Biochemist: The target is a sucrose phosphatase-like domain-containing protein from Pseudomonadota.

Target sequence: MGSEIYHLDANGVSYTTDRAWREVVSRGWSREDVRAVLGQVPDLVPQGPLEQRPHKLSYFGDAATARRVRGRLDAAGLAASIIHSHGRYLDVLPPAASKGTAVDHVRALYGLAEGNVFVAGDSGNDVEMLRVRRQAIIVANFSDDLATHAALGHSYVARASHARGVIEGVAHFRKTPVHAG

Starting minibinder: RFPLVLIQNSSAVSGVEIEPERLPETNRTRVRVRYRRRGEERSFSIFVDPDDGSLSESPDSDSSDLGDFFPILRP

Here is the predicted structure of the unmutated complex.
């Protein structure tokens, strides 16, 4: 689906998808119009069919191709989020589908205070989410594209990688209140 | 009551299959998530205790999976 929120049923043996979130991500998303425009971009190669989802179109392309994709979609008046990663992956998603807005959706649904929300990331595609949350964790195995974002100075940079880094960051925030140190 | 919410908002992820299973001896639920990341098959498990809302993770989890999925326990 490209972006989904899953709820475990009260019986604990099944799950449902968040229908309201699907409506949010569908707004302003003209998938087939986007696909048609992108079919005209040279050097933009579709990834396999399993990577193509109702709310995600996936391609291979370099940074110059990503810039052309942005220009073509803008010229056609088609709103989209473009994510270029590892110098080769080029994913096109609904403009409303971001990690930050998904977290905001769930936070609003459950009435969660900011102090009860932790976010963690390891790459440049996490910057939007990490920037706006007070309890942001950067794990030790982060990529170089994350290291260049000065707006993340509030984040806790863990000494451990992976899940251990997330656990370290949660423990840090629970015993070190914001502005304590 | 929904003790667990999973957010998947990664452009690298496809083929998501979520398999909750009640573990009768412990009254916990194992939530197994299987998916592909850039064509590579991956999985992790989260164990949820519905009585106190605690989470524990599979020993084979890593931070890449955390970048792809965000579990939230309902208080």
């Amino acid at each position: 689906m490209g972006s989904e929120i899953y709820h475990l049923d009260a019986n604990g043996v099944s799950y449902t998808t968040d229908r309201a979130w699907r409506e949010v991500v569908s707004r302003g998303w003209s998938r087939e119009d986007v696909r048609a425009v992108l079919g005209q971009v040279p050097d933009l190669v579709p990834q396999g069919p399993l990577e193509q989802r109702p709310h995600k179109l996936s391609y291979f392309g370099d940074a110059a191709t990503a810039r052309r994709v942005r220009g073509r979609l803008d010229a056609a008046g088609l709103a989209a989020s473009i994510i270029h990663s590892h110098g080769r992956y080029l994913d096109v998603l609904p403009p409303a589908a971001s990690k930050g807005t998904a977290v905001d959706h769930v936070r609003a649904l459950y009435g969660l205070a900011e102090g009860n929300v932790f976010v963690a990331g390891d790459s440049g595609n996490d910057v939007e989410m990490l920037r706006v949350r007070r309890q942001a964790i950067i794990v030790a195995n982060f990529s170089d594209d994350l290291a260049t974002h000065a707006a993340l100075g509030h984040s806790y940079v863990a000494r451990a990688s992976h899940a251990r880094g997330v656990i370290e960051g949660v423990a840090h925030f629970r015993k070190t209140p914001v502005h304590a140190g | 009551r929904f003790p667990l919410v999973l957010i998947q908002n990664s452009s690298a992820v496809s083929g998501v299959e979520i398999e909750p299973e009640r573990l009768p001896e412990t009254n916990r639920t194992r939530v197994r998530v299987r998916y592909r990341r850039r064509g590579e098959e991956r999985s992790f498990s989260i164990f949820v205790d519905p009585d106190d809302g605690s989470l524990s993770e599979s020993p084979d989890s890593d931070s890449s999976d955390l970048g792809d999925f965000f579990p939230i326990l309902r208080p």

Structural biologist: All structures and outcomes here are computed predictions, with no experimental check.

Biochemist: What does S63P do in the binder's helix?

Structural biologist: It is predicted to be tolerated, without gain. Serine hydrogen-bonds to target His162, whereas proline only rests against it, so those bonds seem dispensable. The starting design remains the current lead.

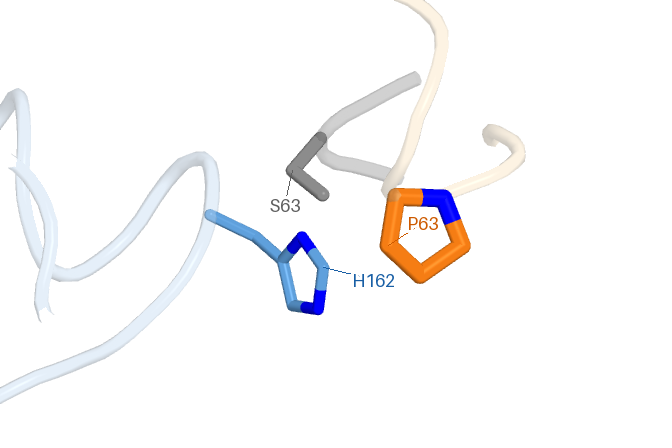
S63P beside target His162, with the old side chain gray, the new one orange and target residues blue. Throughout, dashed lines are the polar contacts of just the one model drawn; only those that persist from model to model count as bonds in the text.

Biochemist: And R38K, in a binder loop?

Structural biologist: That is expected to hurt. Arginine forms a salt bridge with target Asp91, hydrogen-bonds to its Ser85 and lies against its Tyr89. Lysine keeps the charge, but the complex cannot be modelled reliably, leaving the cause unclear.

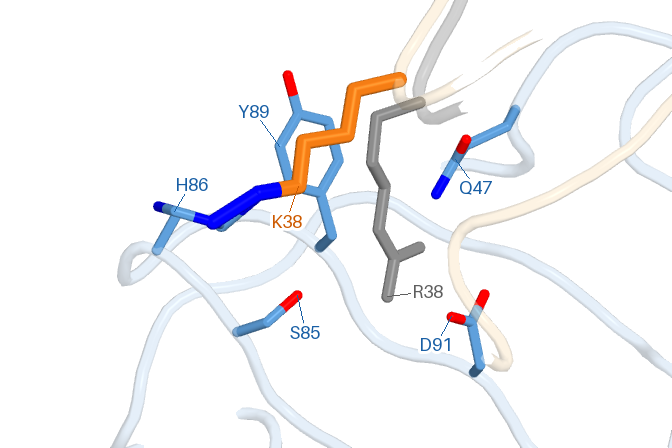
R38K with target Ser85, Tyr89 and Asp91.

Biochemist: What about G67F, in the helix?

Structural biologist: The modelled interface is about as good as before. Glycine's backbone hydrogen bond to target Lys99 gives way to contacts with target Ala120, Gly121, Asp122, Val139 and Val166. A ring evidently fits, but brings no net benefit and is not kept.

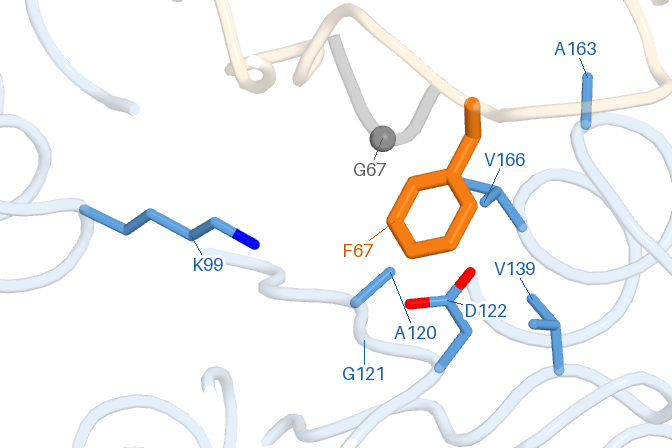
G67F among target Lys99, Ala120, Val139 and Val166.

Biochemist: How does Q8E fare in the first strand?

Structural biologist: It is expected to enhance affinity, and joins the current lead. Glutamine pairs its backbone with target Glu4. Glutamate keeps that pairing and adds backbone bonding to target Gly2, a hydrogen bond to target Tyr6 and a salt bridge with target Arg53. The negative charge plausibly anchors the strand against that arginine.

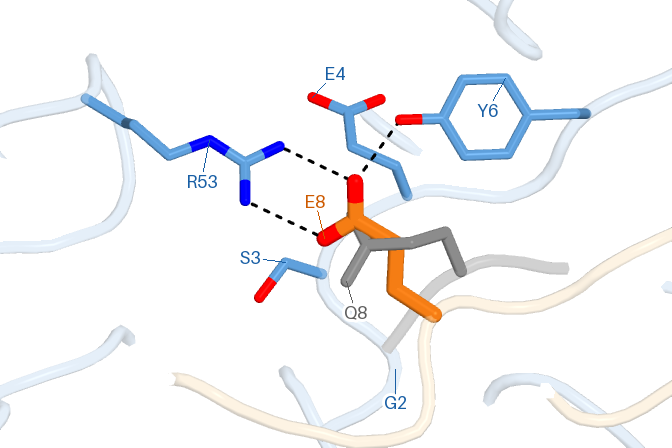
Q8E with target Gly2, Glu4, Tyr6 and Arg53.

Biochemist: What happens with L4H+V13A?

Structural biologist: The pair is predicted to be severely damaging. In the current lead, binder Leu4 and Val13 make backbone hydrogen bonds to target Tyr15 and Arg53, respectively. The variant has no dependable placement, and I cannot separate the two changes.

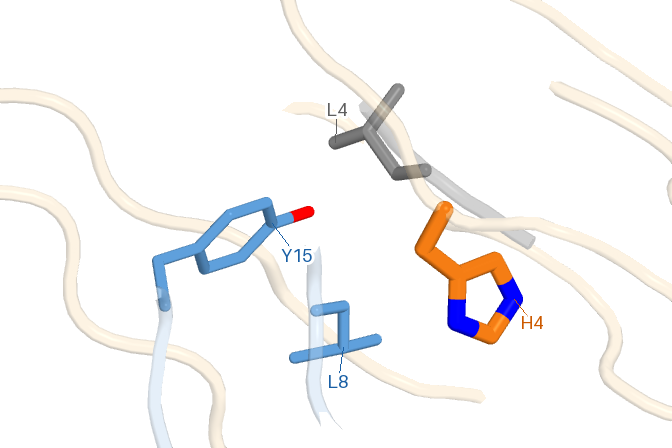
L4H near target Leu8 and Tyr15.

Biochemist: And swapping charges around with E8K+S14E?

Structural biologist: The modelled interface deteriorates. Binder Lys8 still pairs with target Glu4 but loses the links to target Tyr6 and Arg53. In the following loop, binder Ser14 only grazes the target, while glutamate there forms salt bridges with target Arg53 and Lys56 but approaches the like-charged target Glu51. Either the lost anchor or that repulsion could outweigh the gains.

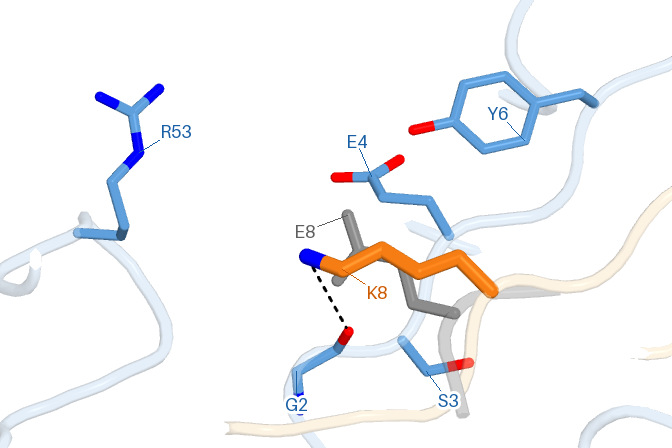
E8K with target Gly2, Glu4, Tyr6 and Arg53.

Biochemist: What does the round with E8G+N9A show?

Structural biologist: It is expected to reduce affinity sharply, and no trustworthy arrangement emerges. It removes the glutamate that reaches target Arg53 and the asparagine that hydrogen-bonds to target Lys99. Glycine may also loosen the strand, though each change's share is unknown.

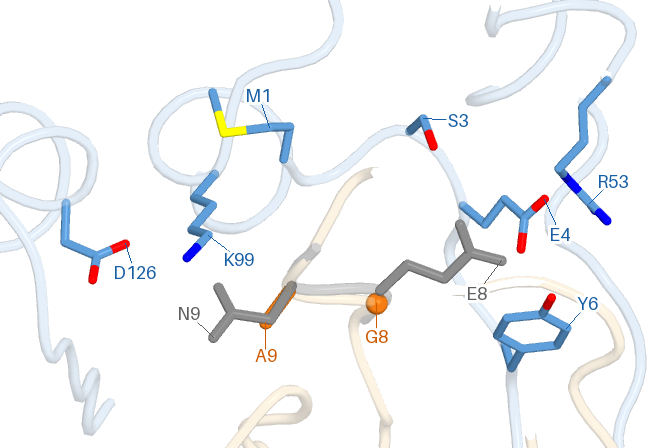
E8G+N9A near target Tyr6, Arg53 and Lys99.

Biochemist: How about S11A, in the loop after that strand?

Structural biologist: It is predicted to be tolerated, with no advantage. Alanine gives up serine's hydrogen bond to target Asp91, yet still touches that residue and keeps the backbone bond to target Lys56. The hydroxyl looks optional, though serine stays.

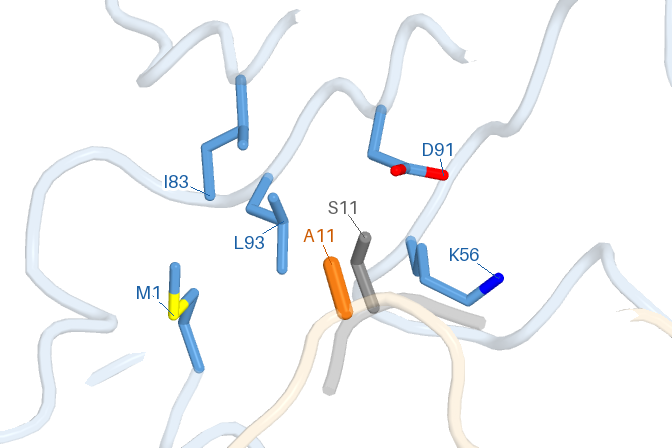
S11A with target Lys56 and Asp91.

Biochemist: Back at binder position 38, what does R38N do?

Structural biologist: Predicted affinity is essentially unchanged, so arginine stays. Asparagine keeps contact with target Tyr89, losing both the salt bridge to target Asp91 and an unfavorable approach to target Lys56. Those may cancel. Since lysine fared worse, albeit in the starting design, charge alone cannot explain this position.

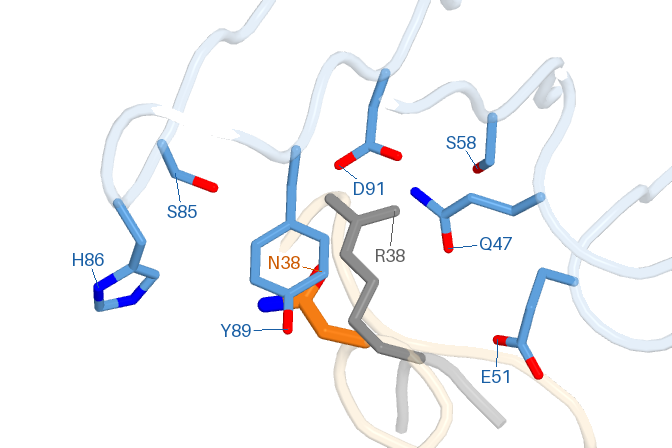
R38N with target Tyr89 and Asp91.

Biochemist: And S63D?

Structural biologist: The modelled interface neither improves nor deteriorates. In the current lead, serine only brushes target His162 and Ala163, and aspartate does likewise. As with proline, the side chain seems to matter little, and the change is left out.

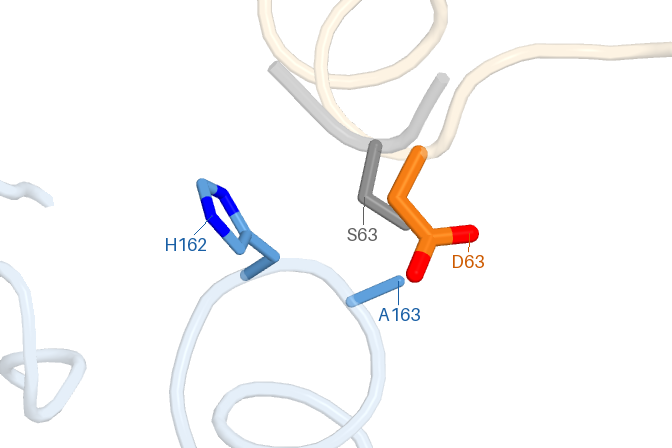
S63D beside target His162 and Ala163.

Biochemist: What about S14K on its own?

Structural biologist: That is expected to hurt badly. Serine skims target Leu50, Glu51 and Arg53, while lysine gains a hydrogen bond to the backbone of target Leu50. The contacts do not explain so large a setback, although a long, positive side chain might sit poorly near that arginine.

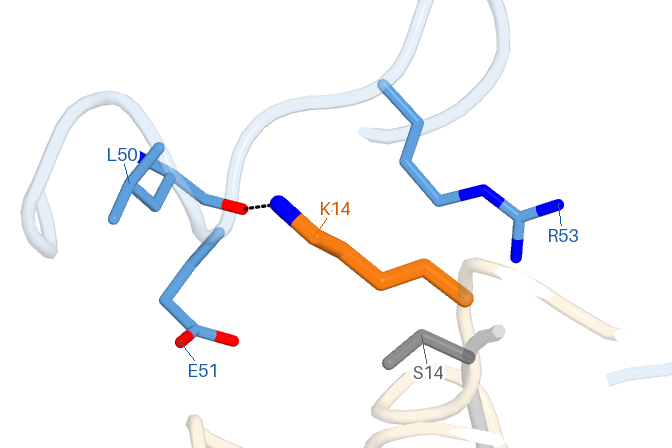
S14K with target Leu50, Glu51 and Arg53.

Biochemist: How does V16L do, in the same loop?

Structural biologist: It is predicted to be highly damaging. Valine nestles against target Tyr6, but with leucine the binder's position becomes uncertain. Both are hydrophobic, so perhaps the shorter, differently branched valine simply fits better.

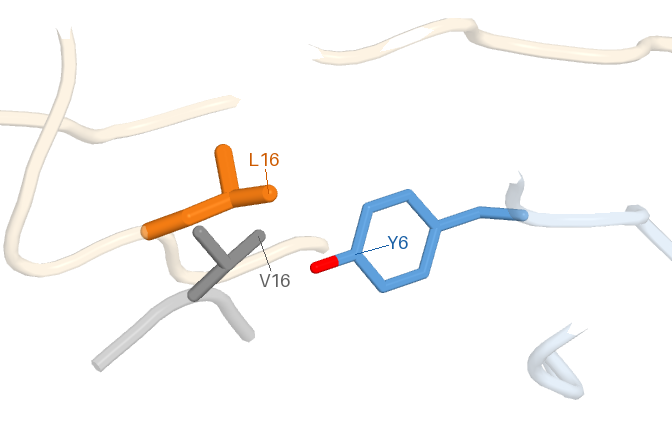
V16L beside target Tyr6.

Biochemist: And I18N+R38I?

Structural biologist: The modelled interface deteriorates drastically, with no reliable docking. Binder Ile18, in the second strand, lies against target Tyr6 and Tyr15, whose rings would likely suit polar asparagine less. Binder Arg38 also goes, with its bridge to target Asp91. Its earlier replaceability makes me suspect position 18, but isoleucine at 38 is never tested alone.

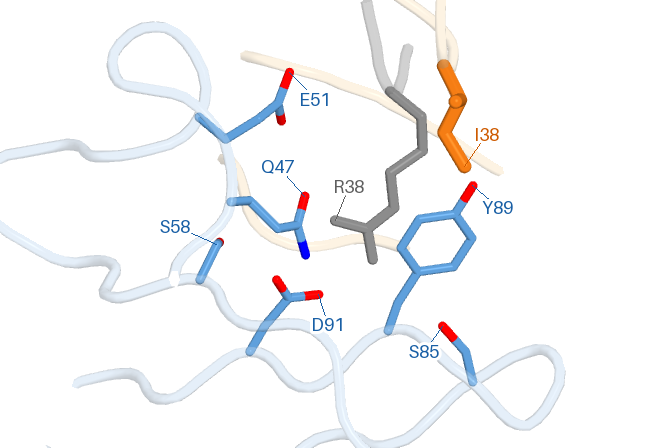
R38I, overlaid on the earlier design's pose, with target Tyr89 and Asp91.

Biochemist: What comes of L6W+E8R in the first strand?

Structural biologist: Together they are expected to reduce affinity greatly. Tryptophan keeps leucine's backbone pairing with target Tyr6 and adds contacts with that ring and target Tyr15. Arginine hydrogen-bonds to target Ser3, but glutamate's links to target Gly2, Tyr6 and Arg53 disappear. Every variant lacking that glutamate since its arrival has suffered, though always with a second change.

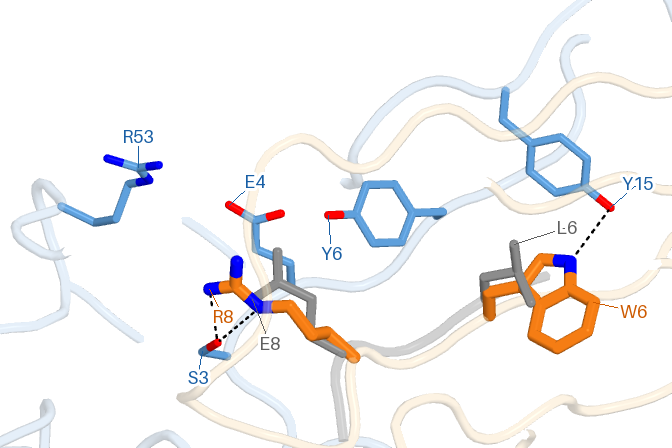
L6W+E8R with target Ser3, Tyr6, Tyr15 and Arg53.

Biochemist: What about F70L, in the binder's sixth strand?

Structural biologist: It is predicted to be advantageous and enters the current lead. Phenylalanine touches target Val103, Val119 and Ala120, while leucine keeps only Val119. Meanwhile, binder Ile7 gains contact with target Val106, and binder Leu6 with target Tyr6. The smaller hydrophobic side chain may let the surrounding surface settle better.

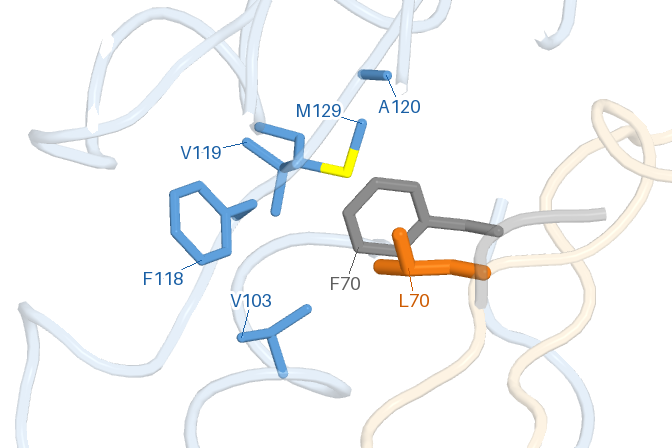
F70L with target Val103, Val119 and Ala120.

Biochemist: And P3V+S64D?

Structural biologist: The pair is expected to help, and both are carried forward. Proline has no consistent target contact, whereas valine, which suits a strand, meets target Leu8. In the helix, aspartate rests against target His162 just as serine does. The new hydrophobic contact is a tempting explanation, but neither change is isolated.

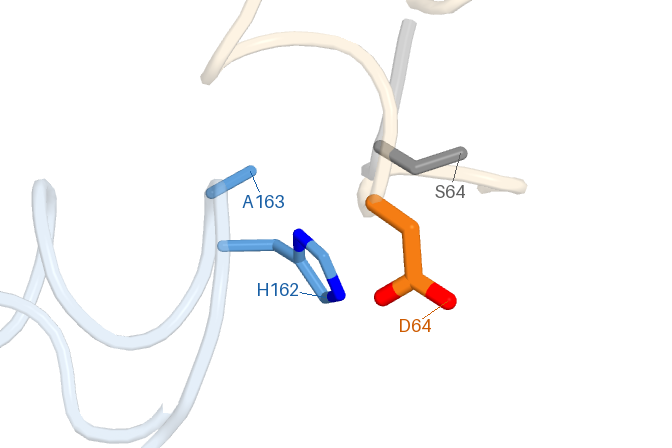
S64D beside target His162 and Ala163.

Biochemist: How does L55Q+D64L fare?

Structural biologist: It is predicted to be very damaging. Binder Leu55, in the fifth strand, lies against target Val170, while glutamine touches target Ile167 instead. At binder position 64, leucine trades aspartate's close contact with target His162 for a backbone hydrogen bond. Putting a polar group on a hydrophobic patch may be costly, though either change could be responsible.

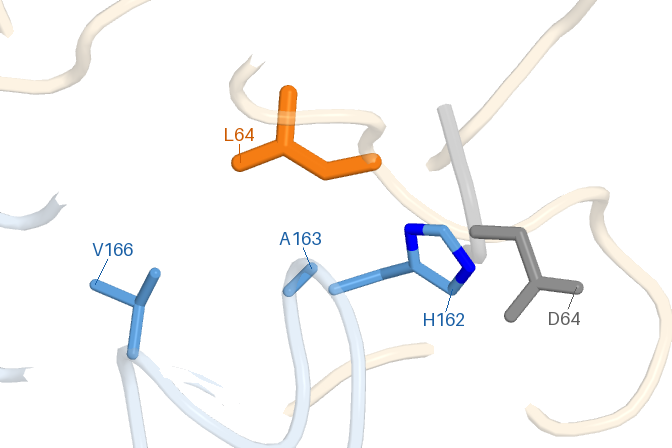
D64L with target His162, Ala163 and Val166.

Biochemist: Which design comes out best overall?

Structural biologist: The one carrying P3V+Q8E+S64D+F70L. It is predicted to bind far better than the start, with a confidently modelled interface.

Final sequence: RFVLVLIENSSAVSGVEIEPERLPETNRTRVRVRYRRRGEERSFSIFVDPDDGSLSESPDSDSDDLGDFLPILRP

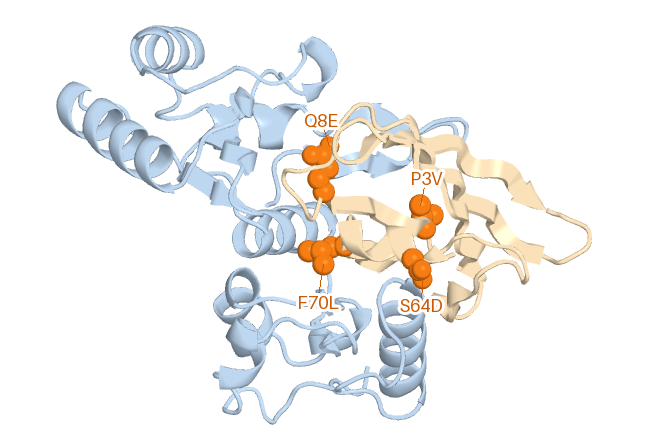
The final complex, with the target pale blue, the binder pale orange and side chains that differ from the start as orange spheres.

Biochemist: So what does this target want from a binder?

Structural biologist: The predictions favor a first strand that pairs with the target's backbone through binder positions 6 and 8, with glutamate at 8 reaching target Tyr6 and Arg53. Binder Val16 and Ile18 supply hydrophobic cover for target Tyr6, with Ile18 also meeting target Tyr15, and binder Asn9 hydrogen-bonds to target Lys99.

Elsewhere they favor aliphatic side chains: leucine over phenylalanine at binder position 70, with binder Ile7, Leu55, Leu66 and Ile72 against the target's helices around Val103, Val166 and Val170. Binder Val3 and Asp64 are supported only as a pair. Binder positions 11, 63 and 67 accept the replacements tried, and 38 accepts arginine or asparagine.

The predictions argue against lysine at binder position 14 or 38 and leucine at 16. Less certainly, since those changes come in pairs, they discourage removing the negative charge at 8 or making 4, 18 or 55 polar. Extra contacts alone do not promise a better predicted interface.